Engineer: The target is glutaredoxin from Thermobacillus.

Target sequence: MKLYTKTVCPRCLWIKSEVRRSGREVEIVDIDKEESARERLITAGVRTVPALEADGRFWTDPEAMLAKLGGGHG

Starting minibinder: QEFFSKKEIIKIAKKIFEAGFKIFEKIYEKVLDLIEKNPEEGSEELKKIEKILKKALAIMMAMDEFLSAYDDDDFDDDD

Folding the sequences together gives this model.
């Protein structure tokens, strides 16, 4: 999993804290520092951060991202 | 007393917000690091501090949204 962030992003910090709480291994990338990461989002049609990438898919809804981090089943 | 336009006030507010957020982020991540080093009941005070910082973060998320609403530099795609 990869979490796309920006340098000044309060919502990204919130999601990063939930990543740490989940214990999952998630790579965090700052699109203000990594041009290729910004281009990947643009190519995928993703124009907002935080964005979670898993299995070639992107999740931008906060509830969906948190569900993905939580493992998502009953 | 100087007269500031709404745009000038928002630009100043955004600069102050960004500087404060960078400091807050470092503090918040440090508190999380300390809690993780003490995974049990390492420090009740650290967990109380975390709760306060989470409330401050929620305020910062709302402030960021408020300040972003006054951006006049939306991406212009022709539609």
């Amino acid at each position: 999993m990869k979490l796309y962030t920006k340098t000044v992003c309060p919502r990204c910090l919130w999601i990063k804290s939930e990543v740490r709480r989940s214990g999952r291994e998630v790579e965090i990338v700052d699109i203000d520092k990594e041009e290729s990461a910004r281009e990947r989002l643009i190519t995928a049609g993703v124009r907002t951060v935080p964005a979670l990438e898993a299995d070639g898919r992107f999740w931008t809804d906060p509830e969906a991202m948190l569900a993905k981090l939580g493992g998502g089943h009953g | 007393q100087e007269f500031f336009s709404k745009k000038e006030i928002i630009k100043i507010a955004k600069k102050i917000f960004e500087a404060g957020f960078k400091i807050f982020e470092k503090i918040y991540e440090k508190v999380l690091d300390l809690i993780e080093k003490n995974p049990e009941e390492g420090s009740e005070e650290l967990k109380k501090i975390e709760k306060i910082l989470k409330k401050a973060l929620a305020i910062m998320m709302a402030m960021d949204e408020f300040l972003s609403a006054y951006d006049d530099d939306d991406f212009d795609d022709d539609d």

Analyst: All structures and binding effects here are computed predictions, not experimental measurements.

Engineer: Say whether E18I, F21S, E25D and Y28F together raise predicted binding.

Analyst: They don't; they lower it sharply, so the starting design remains the template, our best so far. There, binder Phe21 lies against target Val8, Cys9, Pro10 and Leu13, and binder Glu25 pairs with target Lys16. Serine probably leaves that nonpolar patch uncovered, but this candidate has no reliable pose to check.

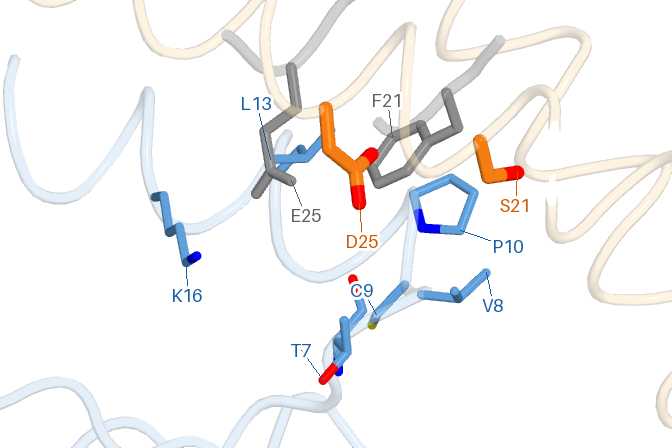
F21S and E25D near target Val8, Pro10, Leu13 and Lys16, with old side chains gray, new ones orange and target residues blue. These views use one predicted model apiece and draw its polar contacts as dashes; the text follows the consensus of the predictions, so the two can differ.

Engineer: Do E29K, M61K and E65Q reduce the binder's affinity?

Analyst: Yes, predicted affinity falls. Binder Lys29 puts a positive charge beside target Lys16, where glutamate forms a salt bridge. In helix 2, Lys61 loses methionine's contact with target Trp14, and Gln65 gives up the bridge to target Arg11. Added positive charge seems ill suited to this basic surface.

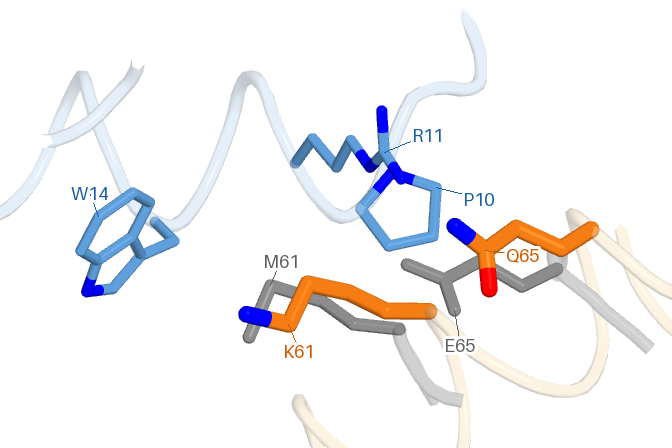
M61K and E65Q beside target Pro10, Arg11 and Trp14.

Engineer: How would you characterise the impact of F17Y, Y28K, L32H and K54R on the bound state?

Analyst: It is predicted to be greatly destabilised, with no dependable pose. The template's Tyr28 and Leu32 together cover target Leu13, Ser17 and Arg20. More polar replacements may spoil that packing, though no single swap can be blamed.

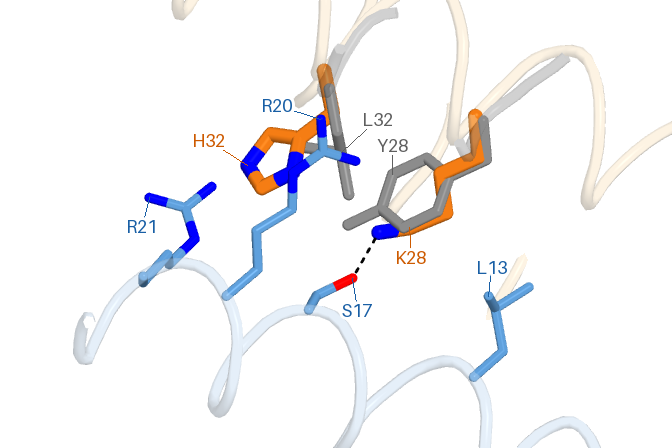
Y28K and L32H with target Leu13, Ser17, Arg20 and Arg21.

Engineer: E18L, E29P and E50D: good idea or bad idea for binding?

Analyst: Bad idea; predicted binding drops. Binder Pro29 makes a backbone hydrogen bond to target Arg20, but positions 25 and 29 both lose their salt bridges to target Lys16, perhaps because proline distorts helix 1. The other swaps preserve their contacts.

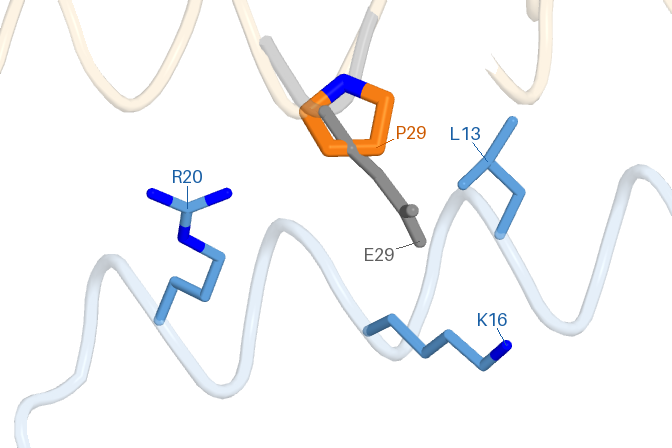
E29P near target Leu13, Lys16 and Arg20.

Engineer: Would E25Q, D76L and D78N make a stronger or a weaker candidate?

Analyst: Stronger, the prediction suggests, and it becomes the template. In the binder's tail, Leu76 reaches target Ile42 and Arg47, where aspartate has no lasting contact. Binder Gln25 stays on target Leu13 but surrenders the Lys16 bridge, while position 78 remains free. The new nonpolar packing may outweigh the lost charge pair.

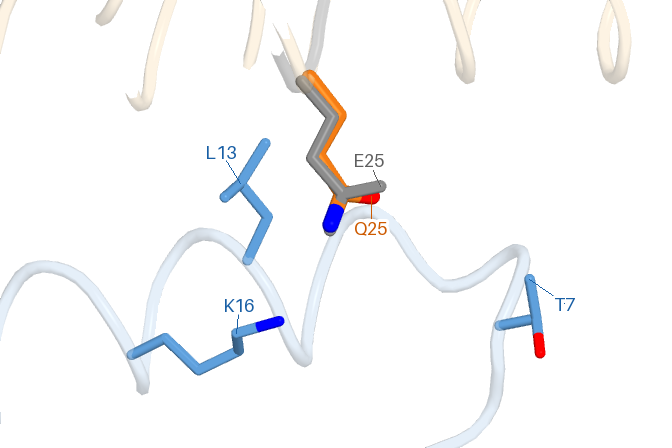
E25Q beside target Thr7, Leu13 and Lys16.

Engineer: Say whether M60V, M61S and L76F raise modelled binding.

Analyst: They don't; it falls steeply. Binder Met61 rests on target Pro10, Arg11 and Trp14, whereas little serine only grazes the first two. Binder Val60 still meets target Pro10, but Phe76 loses leucine's hold on target Ile42 and Arg47. Thinner packing in both regions is a likely cause.

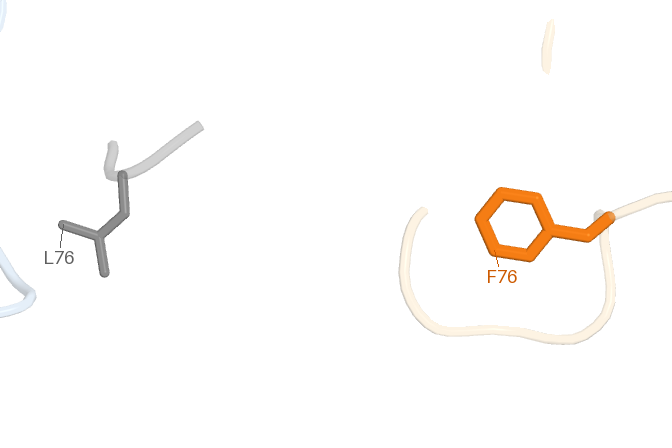
L76F, with the old binder laid onto the new pose and no target residue close enough to draw.

Engineer: Do E18F, M61D and D64F reduce affinity?

Analyst: Yes, computed affinity declines. Binder Asp61 gains a salt bridge to target Arg11 but leaves Pro10 and Trp14, while both phenylalanines keep their predecessors' partners. A charge pair apparently cannot replace methionine's broad packing.

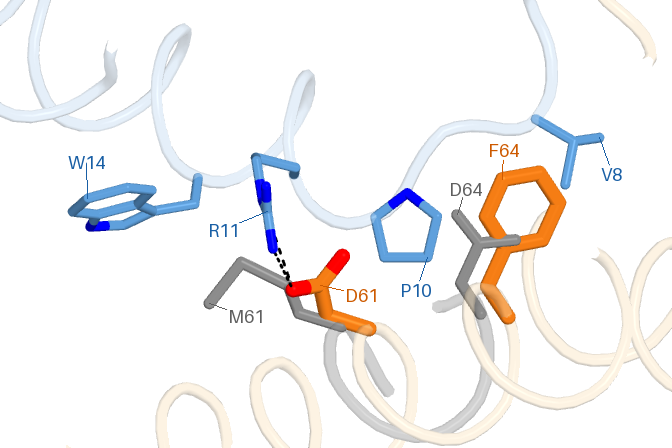
M61D and D64F with target Val8, Pro10, Arg11 and Trp14.

Engineer: What do F24E, E36Q and L76N do to the bound state?

Analyst: They destabilise it in the model. Binder positions 24 and 76 turn polar and largely withdraw from target Leu13 and from Ile42 and Arg47, respectively. Binder Gln36 trades a salt bridge with target Arg20 for a hydrogen bond. Each could contribute.

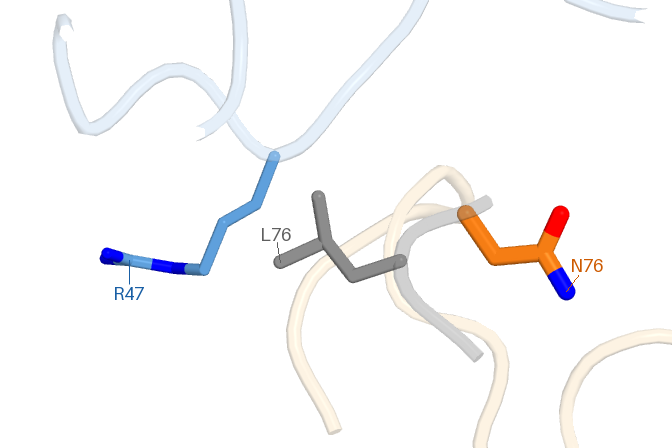
L76N near target Arg47, with the old binder laid onto the new pose.

Engineer: K22F, L32I and E65P: good or bad for binding?

Analyst: Bad; expected binding drops. Binder Phe22 adds contact with target Thr7, but Ile32 loses target Ser17 and holds only Arg20. Binder Pro65 removes the bridge to target Arg11 and may also disturb helix 2.

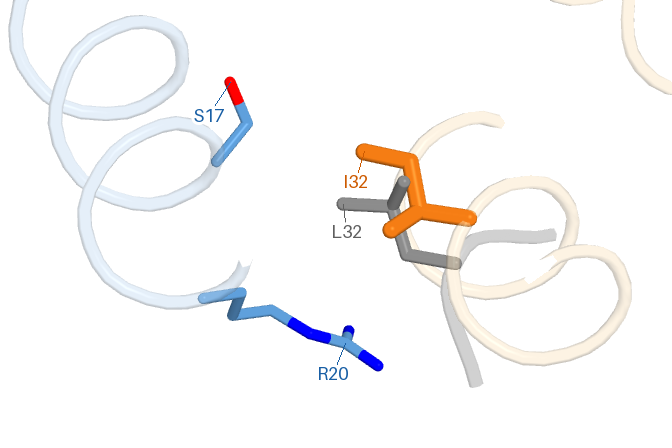
L32I beside target Ser17 and Arg20.

Engineer: Would a candidate with K22R, L32F, D33L and L57M be stronger or weaker?

Analyst: Much weaker, by prediction. Target Arg20 loses both its packing against binder position 32 and its salt bridge from Asp33, plausibly the main cost. Binder Arg22 slips off target Val8, while Met57 keeps all of leucine's partners.

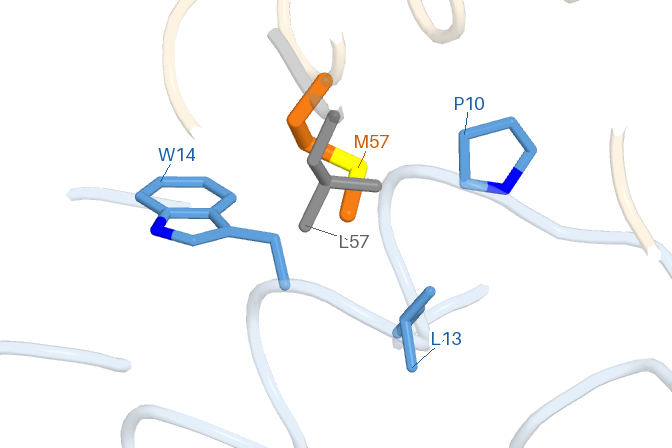
L57M against target Pro10, Leu13 and Trp14.

Engineer: Say whether M60F, D64H, D72G and F75P raise predicted binding.

Analyst: They do, and this becomes the template. Binder Phe60 and His64 now present rings to target Pro10, and Gly72 stays unengaged. Binder Pro75 abandons phenylalanine's extensive packing and makes a backbone hydrogen bond to target Lys6. Its neighbour Leu76 takes over the backbone bond to target Arg38 and gains Leu41. Either the rings or the resettled tail could explain the improvement.

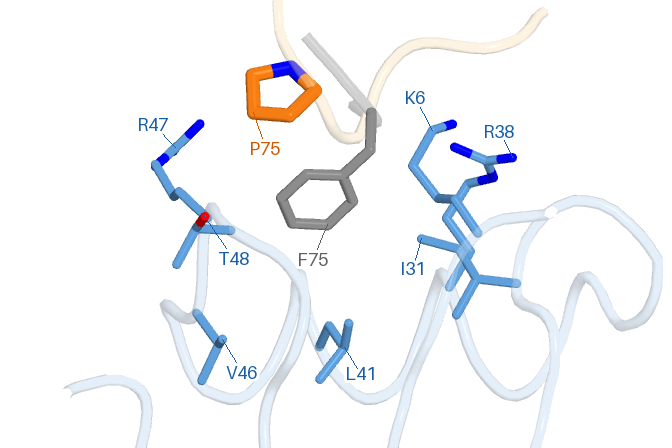
F75P among target Lys6, Ile31, Arg38, Leu41 and Arg47.

Engineer: Do E18K, F24D and L76F reduce affinity?

Analyst: Yes, predicted affinity plunges, and no trustworthy pose emerges. In the template, these positions touch target Val8, Leu13 and the Leu41 region, respectively. Aspartate probably suits Leu13 poorly, and phenylalanine may not fit leucine's place in the tail.

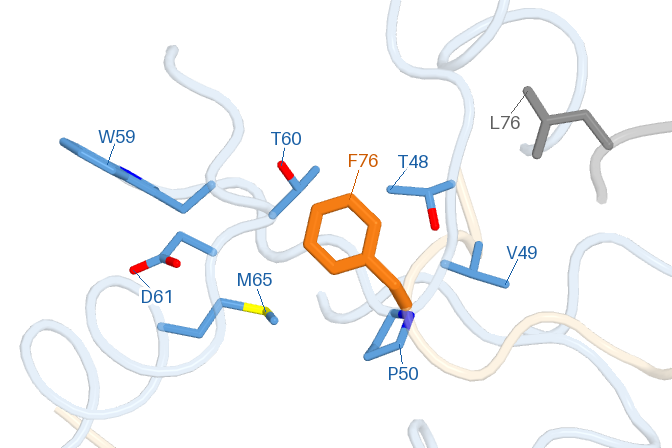
L76F, with the variant laid onto the earlier design's pose, near target Thr48, Val49, Pro50 and Trp59.

Engineer: How do F17H, E18A and D77S affect the bound state?

Analyst: Its computed stability is about the same, so the template stays. Binder His17 only brushes target Pro10, where phenylalanine covers Val8 and Pro10. Binder Ala18 still meets target Val8, and Ser77 loses a faint contact with target Arg38. These positions seem tolerant, unless opposing effects cancel.

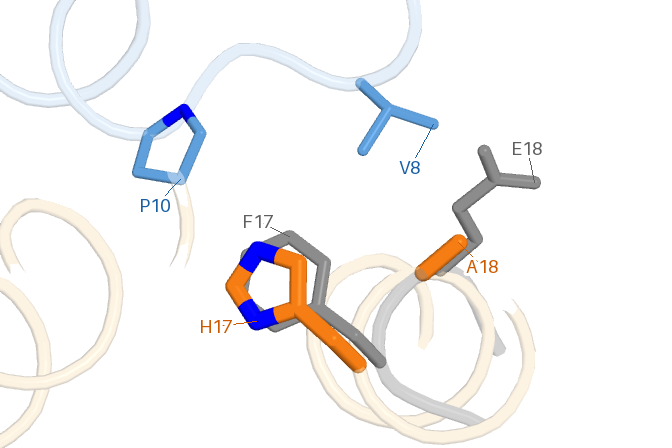
F17H and E18A beside target Val8 and Pro10.

Engineer: F21K, H64V and D79Y: good idea or bad?

Analyst: Bad; modelled binding drops severely, leaving no credible pose. Binder His64 normally touches target Pro10, and Asp79 has no steady partner. The likeliest problem is replacing binder Phe21 with a charge facing the nonpolar patch between target Val8 and Leu13.

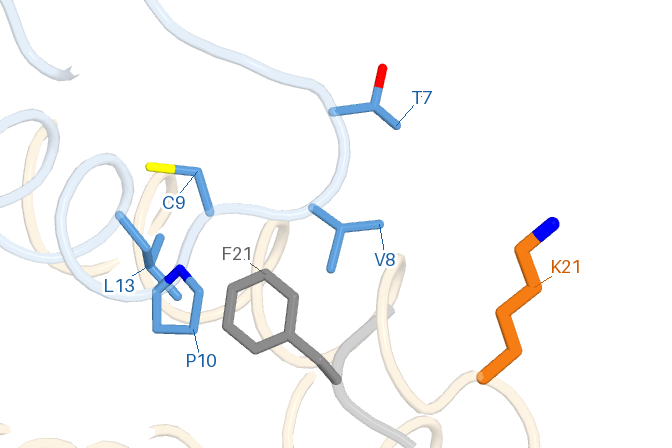
F21K, with the variant laid onto the earlier design's pose, near target Val8, Cys9, Pro10 and Leu13.

Engineer: Would L32W, D33E, E36Y and D77Y give a stronger or a weaker candidate?

Analyst: Weaker, in the prediction. Binder Trp32 extends to target Lys16, and Tyr77 settles against target Arg38 and Ile42. However, binder positions 33 and 36 both lose their salt bridges to target Arg20, even though Glu33 keeps the charge. The extra packing apparently fails to compensate.

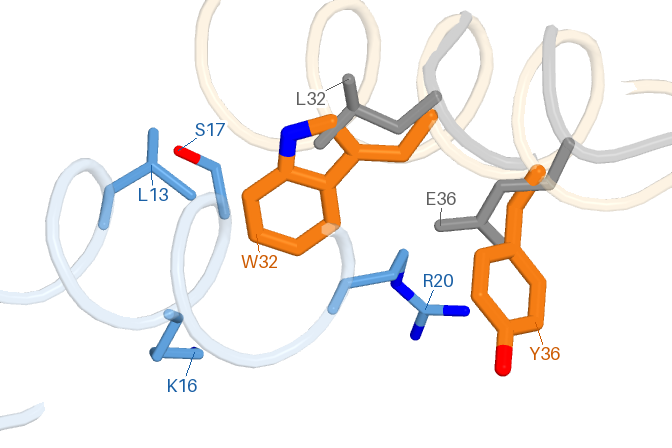
L32W and E36Y with target Leu13, Lys16, Ser17 and Arg20.

Engineer: Say whether Q25V, L32Q and P75Q raise computed binding.

Analyst: They don't; they lower it. Binder Val25 retains target Leu13, and Gln32 hydrogen-bonds to target Ser17 while still touching Arg20. The tail loses its backbone bonds to target Lys6 and Arg38, suggesting that proline's rigidity helps position it.

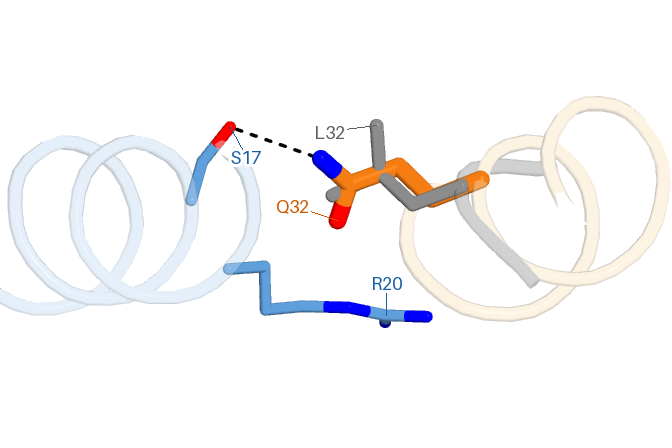
L32Q beside target Ser17 and Arg20.

Engineer: Do K22E, F24Y, L57M and E65D reduce affinity?

Analyst: Yes, the predicted loss is large. Binder Met57 keeps target Leu13 and Trp14 but loses Pro10. Binder Tyr24 and Asp65 retain their partners, and position 22 stays marginal, so the contacts don't explain a fall this big.

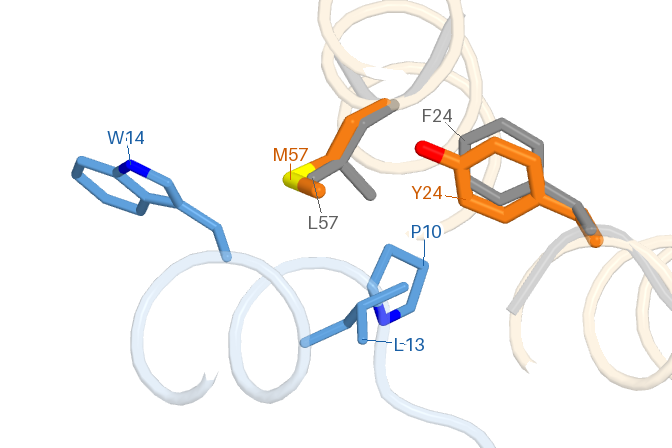
L57M and F24Y against target Pro10, Leu13 and Trp14.

Engineer: How would you characterise the bound state with F21W, E65Y and N78D?

Analyst: Heavily destabilised, according to the model. Binder Trp21 covers the same patch as phenylalanine, but its bulk may displace neighbours: binder Phe24 leaves target Leu13, and Glu29 loses its bridge to target Lys16. Binder Tyr65 also forfeits the bridge to target Arg11, and Asp78 lets go of target Arg38.

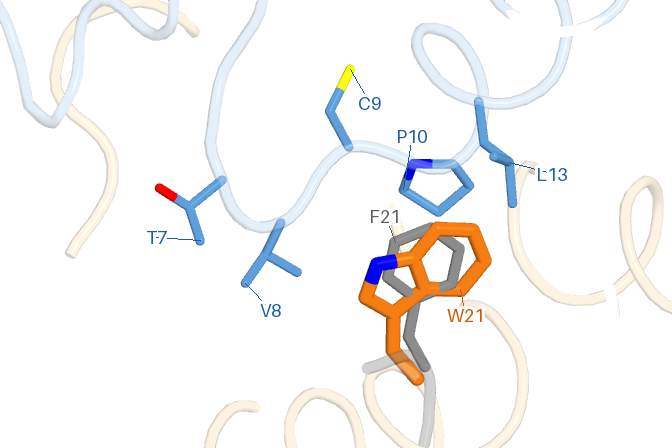
F21W over target Val8, Cys9, Pro10 and Leu13.

Engineer: Which design comes out best overall?

Analyst: The template carrying E25Q, D76L and D78N, followed by M60F, D64H, D72G and F75P. It is predicted to bind far better than the start, with a confidently modelled interface.

Final sequence: QEFFSKKEIIKIAKKIFEAGFKIFQKIYEKVLDLIEKNPEEGSEELKKIEKILKKALAIFMAMHEFLSAYDGDDPLDND

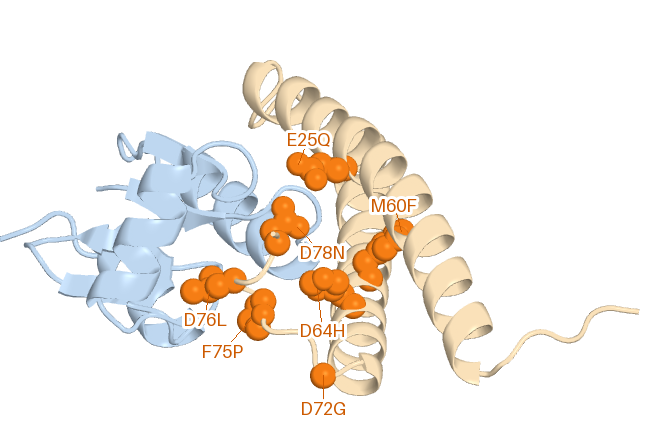
The whole final complex, with the target pale blue, the binder pale orange and side chains that differ from the start as orange spheres.

Engineer: What does this target want from a binder?

Analyst: The swaps come in groups, so individual roles are inferred. The predictions favor nonpolar cover over target Val8, Pro10, Leu13 and Trp14, supplied by binder Phe21, Phe24, Tyr28, Leu57 and Met61, with rings accepted at 60 and 64 and leucine at 32.

Around that core, they favor acids facing the target's basic residues: binder Glu29 for Lys16, Asp33 and Glu36 for Arg20, Glu50 for Arg21, and Glu65 for Arg11. The bridge from binder position 25 appears expendable. In the tail, they favor Pro75 and Leu76, with backbone bonds to target Lys6 and Arg38.

They disfavor candidates with small polar or charged residues at binder positions 21, 24 or 61, proline at helical positions 29 or 65, or broken bridges to target Arg20. Extra bulk is no shortcut either: every candidate with tryptophan at 21, a large aromatic at 32 or phenylalanine at 76 is predicted to bind less well.